The target was an SRPBCC domain-containing protein from Actinomycetota, possibly just one domain of it.

Target sequence: MAGSTGRNNDIISLRIVTQFPAEAARIFSIIGDGGQWPETLDPRILKRNPNSRVIAALADFSRPEFTIEPNTEGCEVTLLHDLIQNDEDRNEYQKLWSAWFKTINKRVTV

Starting nanobody, numbered sequentially along the chain: QVQLVESGGGLVQAEGSLRLSCLVSGDRFGRYLMGWYRQAPGKQREFVARIDSFGDTKYADSVRGRFTISKDNSKKTLYLQMGSLQPEDTAVYYCRLARIREYWGQGTQVTVSS

Here is the predicted structure of the unmutated complex.
Amino acid sequence: MAGSTGRNNDIISLRIVTQFPAEAARIFSIIGDGGQWPETLDPRILKRNPNSRVIAALADFSRPEFTIEPNTEGCEVTLLHDLIQNDEDRNEYQKLWSAWFKTINKRVTV
Amino acid sequence: QVQLVESGGGLVQAEGSLRLSCLVSGDRFGRYLMGWYRQAPGKQREFVARIDSFGDTKYADSVRGRFTISKDNSKKTLYLQMGSLQPEDTAVYYCRLARIREYWGQGTQVTVSS
């Protein structure tokens, strides 16, 4: 096949799933507050469903969406960060989000 | 990569005006959170103003009503119009761009004499 083109409607996106040993409300109190996000991002919160969902727009117009689902061990958070411009940015976002989730985990497992 | 060059600083009398410029190299000018910070001798760097990629602005309380942040996408330049300057505004002024990580300029000195 000439030209290893990806699918024409491919969306560059990033998905991270993380289990936290804390209740959904505790995690939502952090993720639902844009002031607690990584400092370089300054999110514009588009939607906030208490204890379950946060959608934001970032400066590059990409769209992170967090879904928080309670379970027997605390809650599971799925980040779907959509509309990322390119693979280099996705890799940098992976590092940024992973570092932030580690910070959250340390904070809630005190 | 992204480089930032500030200009427009200098010595000015109290109640005077200056306009700072920050010229940005690179191809993503309209996709940054952009801002101005300042640092006086012996103090920590402090926030002055920012404008996001949607055009919304925010100012520190100490400069609200006197300073105006703006940008010109075609010139890839961020501006800070400073009016009613006071000696307390004396500092090195830095432009900052942020998206995933941040970039800083080298700074431009503003000195306000009484």

Every structure and binding outcome described here was computed, and none was measured.

## Variant 1

After serine 53 to alanine and aspartate 56 to glycine, the binder was predicted to hold the target more loosely than the incumbent, the starting nanobody. In CDR2, Ser53 had hydrogen-bonded to the backbone of target Ala59, and Asp56 had formed a salt bridge with target Arg44. The substitutions removed the hydroxyl and carboxylate responsible, and either loss could explain the decline.

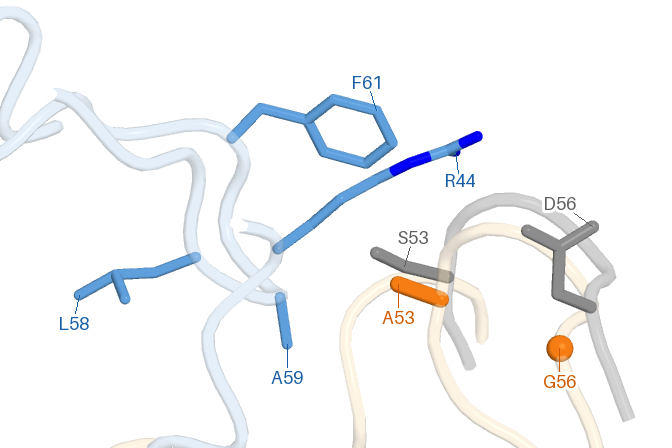
Serine 53 to alanine and aspartate 56 to glycine near target Arg44 and Ala59, with old side chains gray, new ones orange and target residues blue. Dashes in these pictures mark polar contacts in a single prediction; the description keeps to bonds found in a majority of the models.

## Variant 2

Combining arginine 28 to lysine with alanine 98 to glycine gave a much weaker predicted binder. Arg28 in CDR1 had paired with target Asp89, and Ala98 in CDR3 had rested against target Thr40. Lysine keeps the charge with less reach, and glycine can loosen a loop, but the variant could not be placed reliably, leaving the cause open.

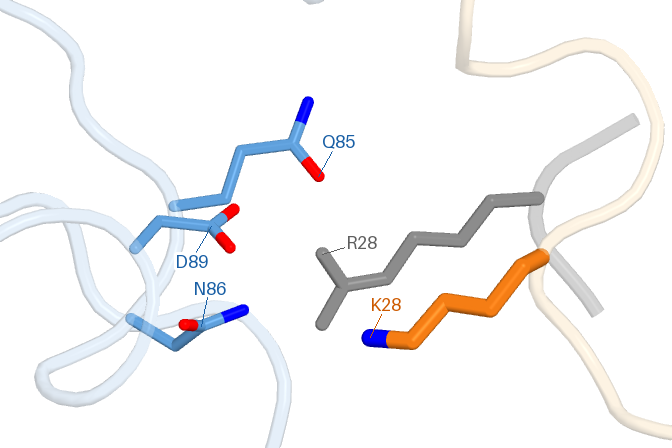
Arginine 28 to lysine near target Gln85, Asn86 and Asp89.

## Variant 3

Arginine 31 to tyrosine with alanine 98 to tyrosine was predicted to weaken binding sharply. Arg31 in CDR1 had hydrogen-bonded to the backbone of target Asp60 and lain against Phe61 and Gln85. Either new ring might have crowded the interface, though no trustworthy complex emerged to show it.

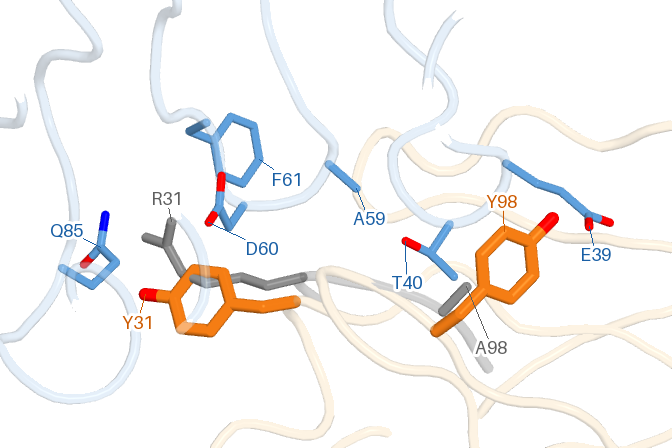
Arginine 31 to tyrosine and alanine 98 to tyrosine near target Thr40, Asp60 and Phe61.

## Variant 4

Predicted binding was preserved under leucine 33 to valine and aspartate 56 to tyrosine, and the incumbent stayed. Valine kept this CDR1 position's contact with target Asp42. Tyr56 leaned against target Arg44 in place of the salt bridge, suggesting that an aromatic ring could stand in for the charge.

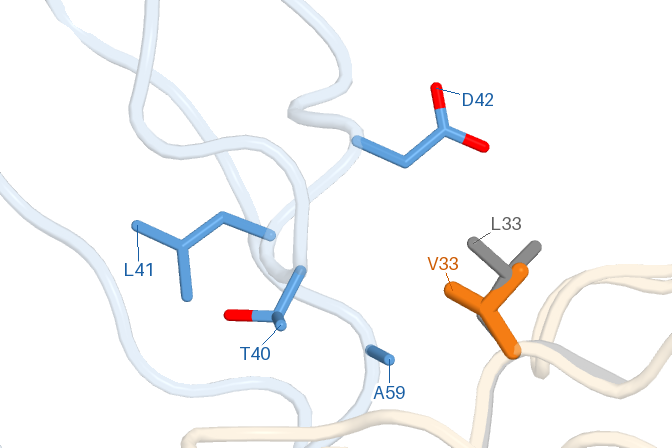
Leucine 33 to valine near target Leu41 and Asp42.

## Variant 5

After tyrosine 32 to valine and leucine 33 to glutamate, the modelled hold was looser than the incumbent's. Tyr32 had only grazed target Ala59, and neither new residue made a lasting contact. Glu33 brought a negative charge toward target Asp42, and repulsion may explain why binder Arg50 lost its salt bridge to that residue. Binder Arg31 also left target Asp60.

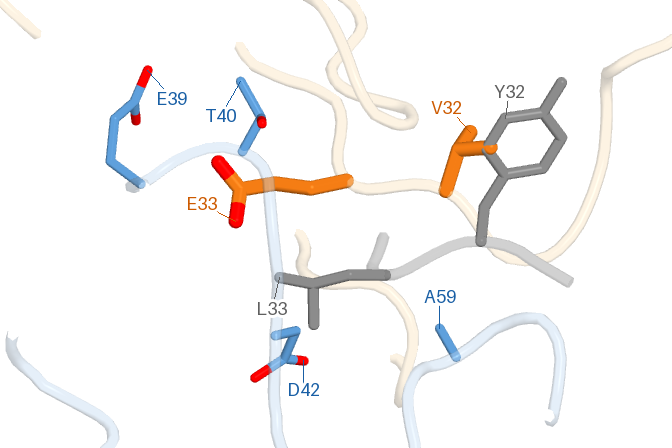
Tyrosine 32 to valine and leucine 33 to glutamate near target Asp42 and Ala59.

## Variant 6

Leucine 33 to phenylalanine with aspartate 52 to histidine made an about equally effective predicted binder and was not adopted. Phe33 still touched target Asp42. In CDR2, Asp52 had bridged to target Arg44 while sitting unfavorably near Asp42. Histidine gave up both the attraction and the repulsion and hydrogen-bonded to the Asp42 backbone, plausibly an even trade.

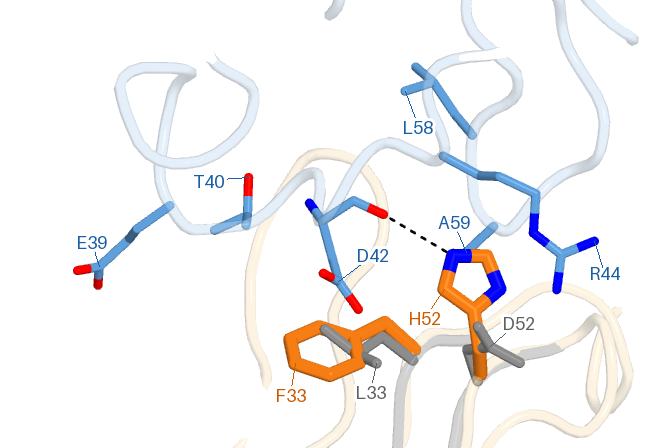
Leucine 33 to phenylalanine and aspartate 52 to histidine near target Asp42, Arg44 and Ala59.

## Variant 7

Phenylalanine 54 to tryptophan with arginine 96 to glycine was predicted to weaken binding greatly. Phe54 in CDR2 had covered target Arg44, Ala57 and Phe61, and Arg96 in CDR3 had paired with target Glu39. The larger ring or the lost salt bridge could have been responsible, but the modelled complex was too uncertain to tell.

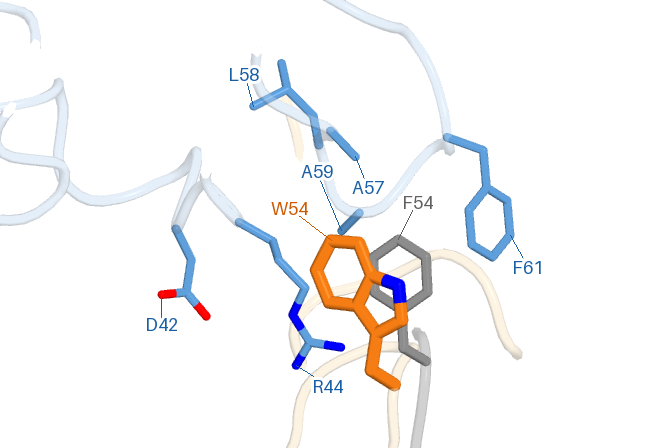
Phenylalanine 54 to tryptophan near target Arg44, Ala57 and Phe61.

## Variant 8

Computed binding was severely impaired under serine 53 to arginine and phenylalanine 54 to isoleucine. Both original residues had touched target Phe61. No dependable binding mode was found, so it is only an inference that arginine was too long for serine's place beside the target backbone.

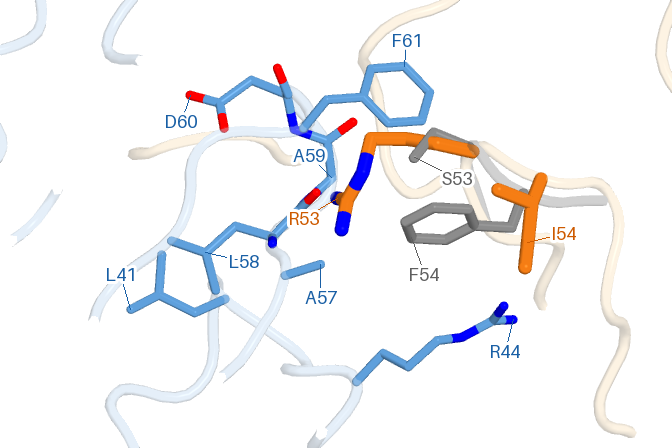
Serine 53 to arginine and phenylalanine 54 to isoleucine, laid onto the earlier design's pose near target Arg44, Ala59 and Phe61.

## Variant 9

After phenylalanine 54 to tyrosine and alanine 98 to isoleucine, the predicted hold was far looser than the incumbent's. Again the binder had no reliable placement. Tyrosine added only a hydroxyl, whereas isoleucine put a branched side chain where a methyl group had met target Thr40, making it the likelier culprit.

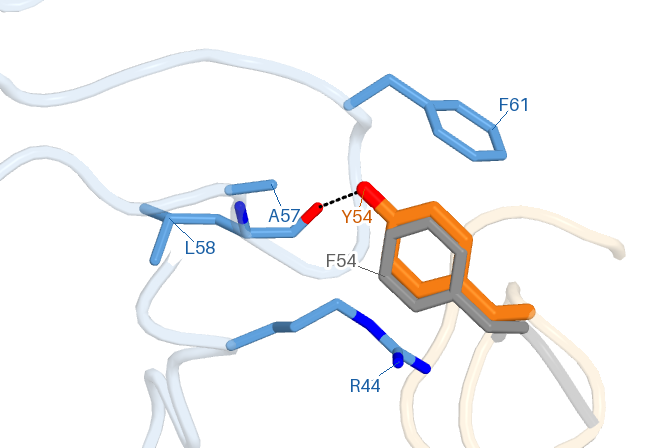
Phenylalanine 54 to tyrosine near target Arg44, Leu58 and Phe61.

## Variant 10

Leucine 33 to asparagine with phenylalanine 54 to tyrosine gave a stronger predicted binder, which became the incumbent. Asn33 exchanged leucine's contact with target Asp42 for a hydrogen bond to the Leu41 backbone. Tyr54 stayed against target Arg44 and Phe61 and added a hydrogen bond to the Leu58 backbone. Binder Asp52 also no longer sat close to target Asp42. The credit could not be divided, but tyrosine's acceptability here pointed further toward Ile98 as the problem in variant 9.

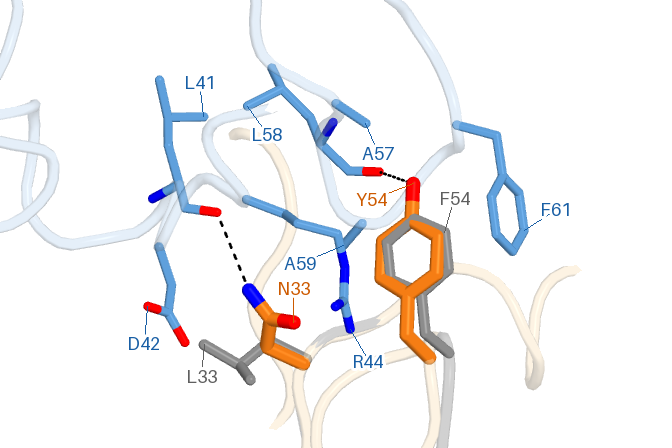
Leucine 33 to asparagine and phenylalanine 54 to tyrosine near target Leu41, Arg44 and Leu58.

## Variant 11

Arginine 28 to tyrosine with alanine 98 to valine was predicted to weaken binding markedly. Tyr28 merely brushed target Gln85 and Asn86, as Arg28 did in the new incumbent, and Val98 still met target Thr40. However, binder Arg31 and Arg99 lost their polar bonds to target Asp60, and Asn33 its bond to Leu41. Extra bulk at position 98 may have shifted the binder.

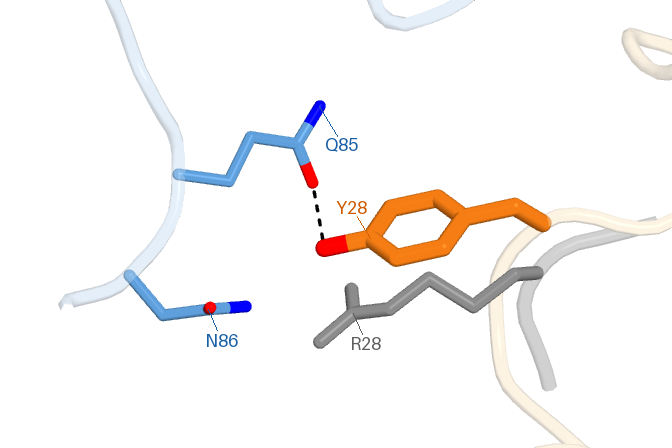
Arginine 28 to tyrosine near target Gln85 and Asn86.

## Variant 12

Predicted binding was badly impaired under arginine 28 to lysine and asparagine 33 to serine. Lys28 made no sustained contact, and the shorter Ser33 hydrogen-bonded to target Asp42 instead of the Leu41 backbone. Binder Arg31 lost its hydrogen bond to target Asp60, and Asp52 its salt bridge to Arg44, so the disturbance appeared to spread beyond the substituted sites.

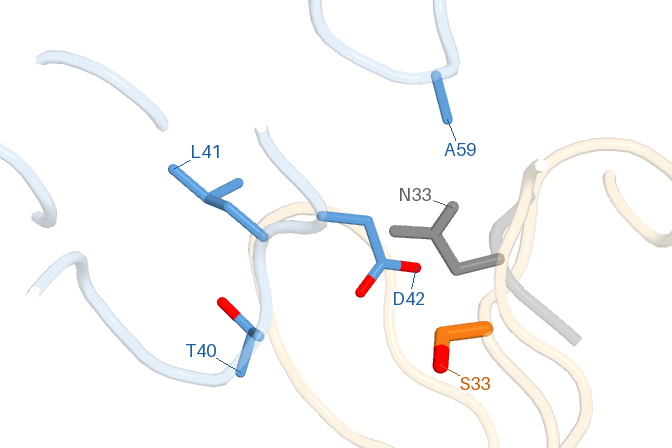
Asparagine 33 to serine near target Leu41 and Asp42.

## Variant 13

After arginine 50 to proline alone, the binder was expected to hold the target far more loosely. The CDR2 salt bridge to target Asp42 vanished, binder Asn33 lost its bond to target Leu41, and Arg31 left target Asp60. Binder Asp52 again lay near the acidic Asp42. Proline can also distort a strand, so the lost charge may not have been the whole cause.

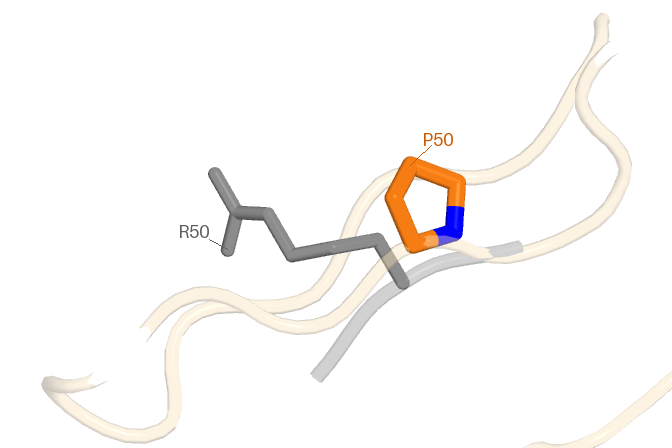
Arginine 50 to proline, with the old binder laid onto the new pose and no target residue close enough to draw.

## Variant 14

Arginine 31 to valine with isoleucine 100 to valine made a much weaker predicted binder. Val31 kept touching target Asp60 and Phe61 but lost Gln85 and the backbone hydrogen bond. In CDR3, Val100 stayed against target Glu92 and Tyr93 but lost Asp89, along with the backbone hydrogen bond to Thr40. Shorter side chains probably filled these sites less well.

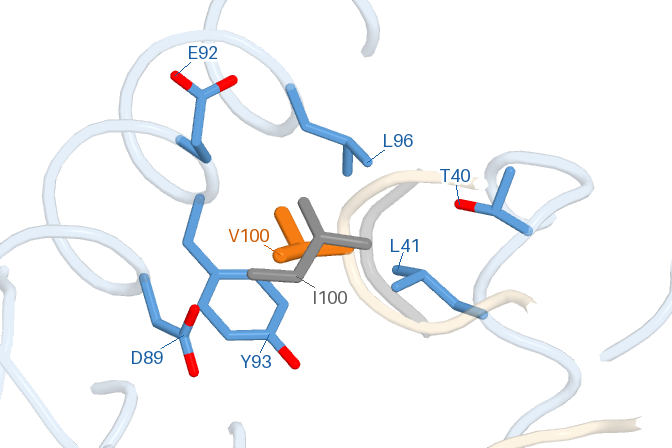
Isoleucine 100 to valine near target Thr40, Asp89, Glu92 and Tyr93.

## Variant 15

Aspartate 52 to histidine with serine 53 to glycine was predicted to weaken binding. His52 again traded the salt bridge with target Arg44 for the Asp42 backbone, while Gly53 lost the hydrogen bond to target Ala59. Since histidine had been tolerated in variant 6, losing serine seemed the likelier cause, although this incumbent also had no repulsion at position 52 for histidine to relieve.

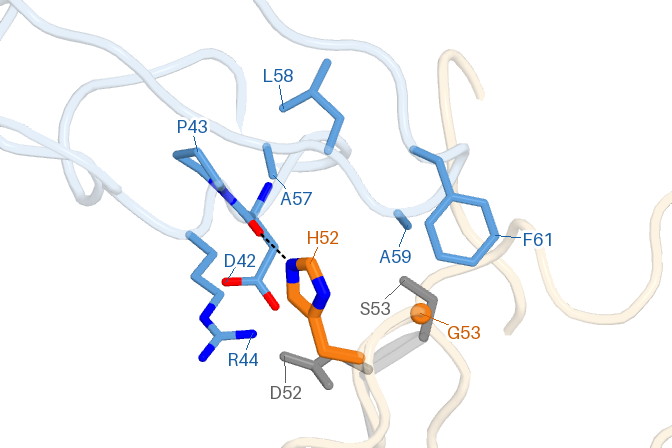
Aspartate 52 to histidine and serine 53 to glycine near target Asp42, Arg44 and Ala59.

## Variant 16

Predicted binding improved under arginine 31 to methionine and arginine 99 to asparagine, and this variant became the incumbent. Met31 lost arginine's hydrogen bond but still spanned target Asp60, Phe61 and Gln85, suggesting that length mattered more than charge. In CDR3, Asn99 gave up salt bridges to target Asp60 and Asp89 and made a backbone hydrogen bond to Thr40. Charges are costly to strip of water, which might explain the gain, but the contacts alone did not.

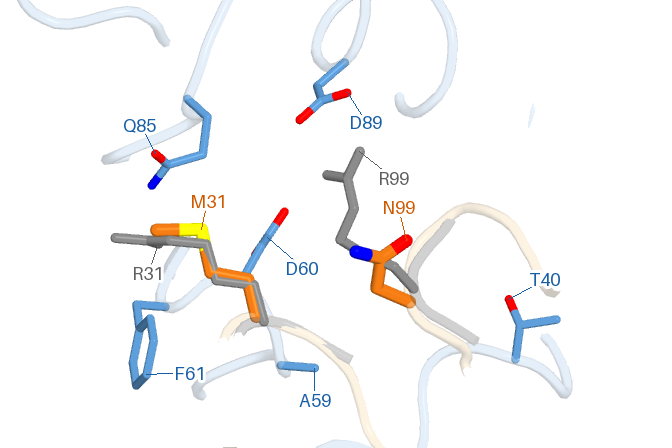
Arginine 31 to methionine and arginine 99 to asparagine near target Thr40, Asp60 and Phe61.

## Variant 17

After tyrosine 54 to leucine alone, the modelled hold was about as tight as the incumbent's, and tyrosine stayed. Leucine kept contact with target Arg44 and Phe61 but lost Ala57 and the hydrogen bond to Leu58. Nonpolar coverage therefore seemed more important than the hydroxyl or the ring.

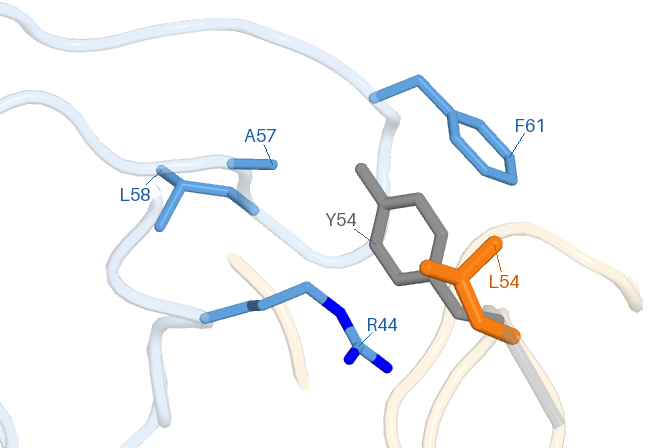
Tyrosine 54 to leucine near target Arg44, Leu58 and Phe61.

## Variant 18

Asparagine 33 to leucine with asparagine 99 to phenylalanine gave a weaker predicted binder. The hydrogen bonds to target Leu41 and Thr40 disappeared, with Leu33 only skimming target Glu39 and Phe99 resting on Asp60. Binder Arg50 also lost target Asp42, and Met31 slipped off Phe61 and Gln85. The asparagines may have helped seat the binder on this target loop.

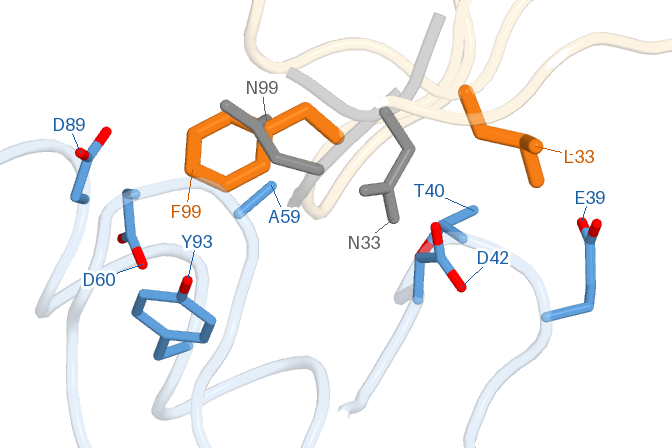
Asparagine 33 to leucine and asparagine 99 to phenylalanine near target Glu39, Thr40 and Asp60.

## Variant 19

Arginine 101 to tyrosine alone was predicted to strengthen binding and was carried forward. In the incumbent, this CDR3 arginine had formed salt bridges with Glu88 and Asp89 on a target helix. Tyrosine hydrogen-bonded to Asp89 and lay against it and Glu92, while binder Ile100 lost its Asp89 contact. A ring covering the helix surface apparently offered more than the charge pairs had.

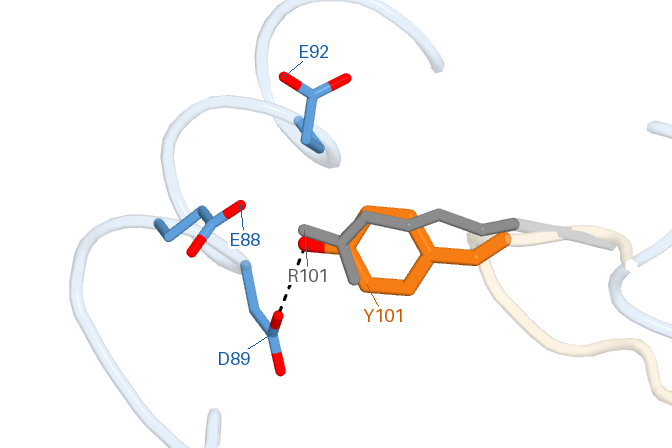
Arginine 101 to tyrosine near target Glu88, Asp89 and Glu92.

## The resulting design

Variant 19 was the best design overall, with a confidently modelled interface and far stronger predicted binding than the start. It carried arginine 31 to methionine, leucine 33 to asparagine, phenylalanine 54 to tyrosine, arginine 99 to asparagine and arginine 101 to tyrosine.

Final sequence: QVQLVESGGGLVQAEGSLRLSCLVSGDRFGMYNMGWYRQAPGKQREFVARIDSYGDTKYADSVRGRFTISKDNSKKTLYLQMGSLQPEDTAVYYCRLANIYEYWGQGTQVTVSS

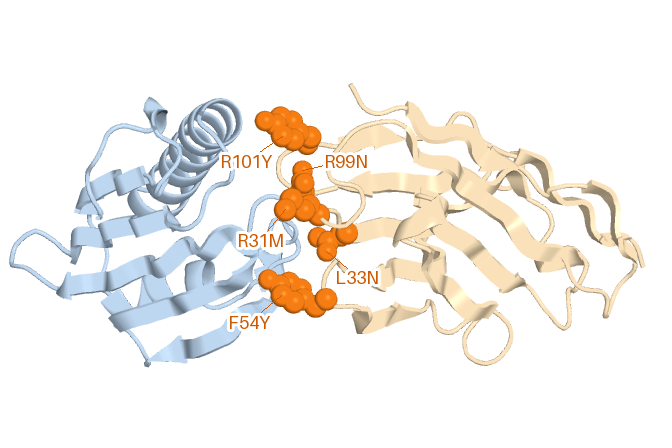
The whole final complex, with the target pale blue, the binder pale orange and side chains that differ from the start as orange spheres.

## What the predictions favored

Although the target surface was acidic, the predictions favored neutral side chains over arginine at binder position 101 and, as a pair, at 31 and 99. Position 31 suited a long residue across target Asp60, Phe61 and Gln85, and position 101 a tyrosine against Asp89 and Glu92. Tyrosine or leucine at 54 covered target Arg44 and Phe61, while Ile100 lay on the helix at Tyr93.

Small polar residues suited the target's loops, with binder Asn33 bonding to Leu41, Ser53 to Ala59 and Asn99 to Thr40. The retained salt bridges joined binder Arg50 to target Asp42, Arg96 to Glu39, Arg28 to Asp89, and Asp52 and Asp56 to Arg44, though the two aspartates looked replaceable.

The clearest thing to avoid was proline in place of Arg50. Every variant replacing binder Arg28, Ser53, Arg96 or Ala98 also had weaker predicted binding, as did those with glutamate at 33 or valine at 31 and 100. These all came with a second substitution, so the evidence against each was indirect, but it favored keeping position 98 as alanine and adding no acid beside target Asp42.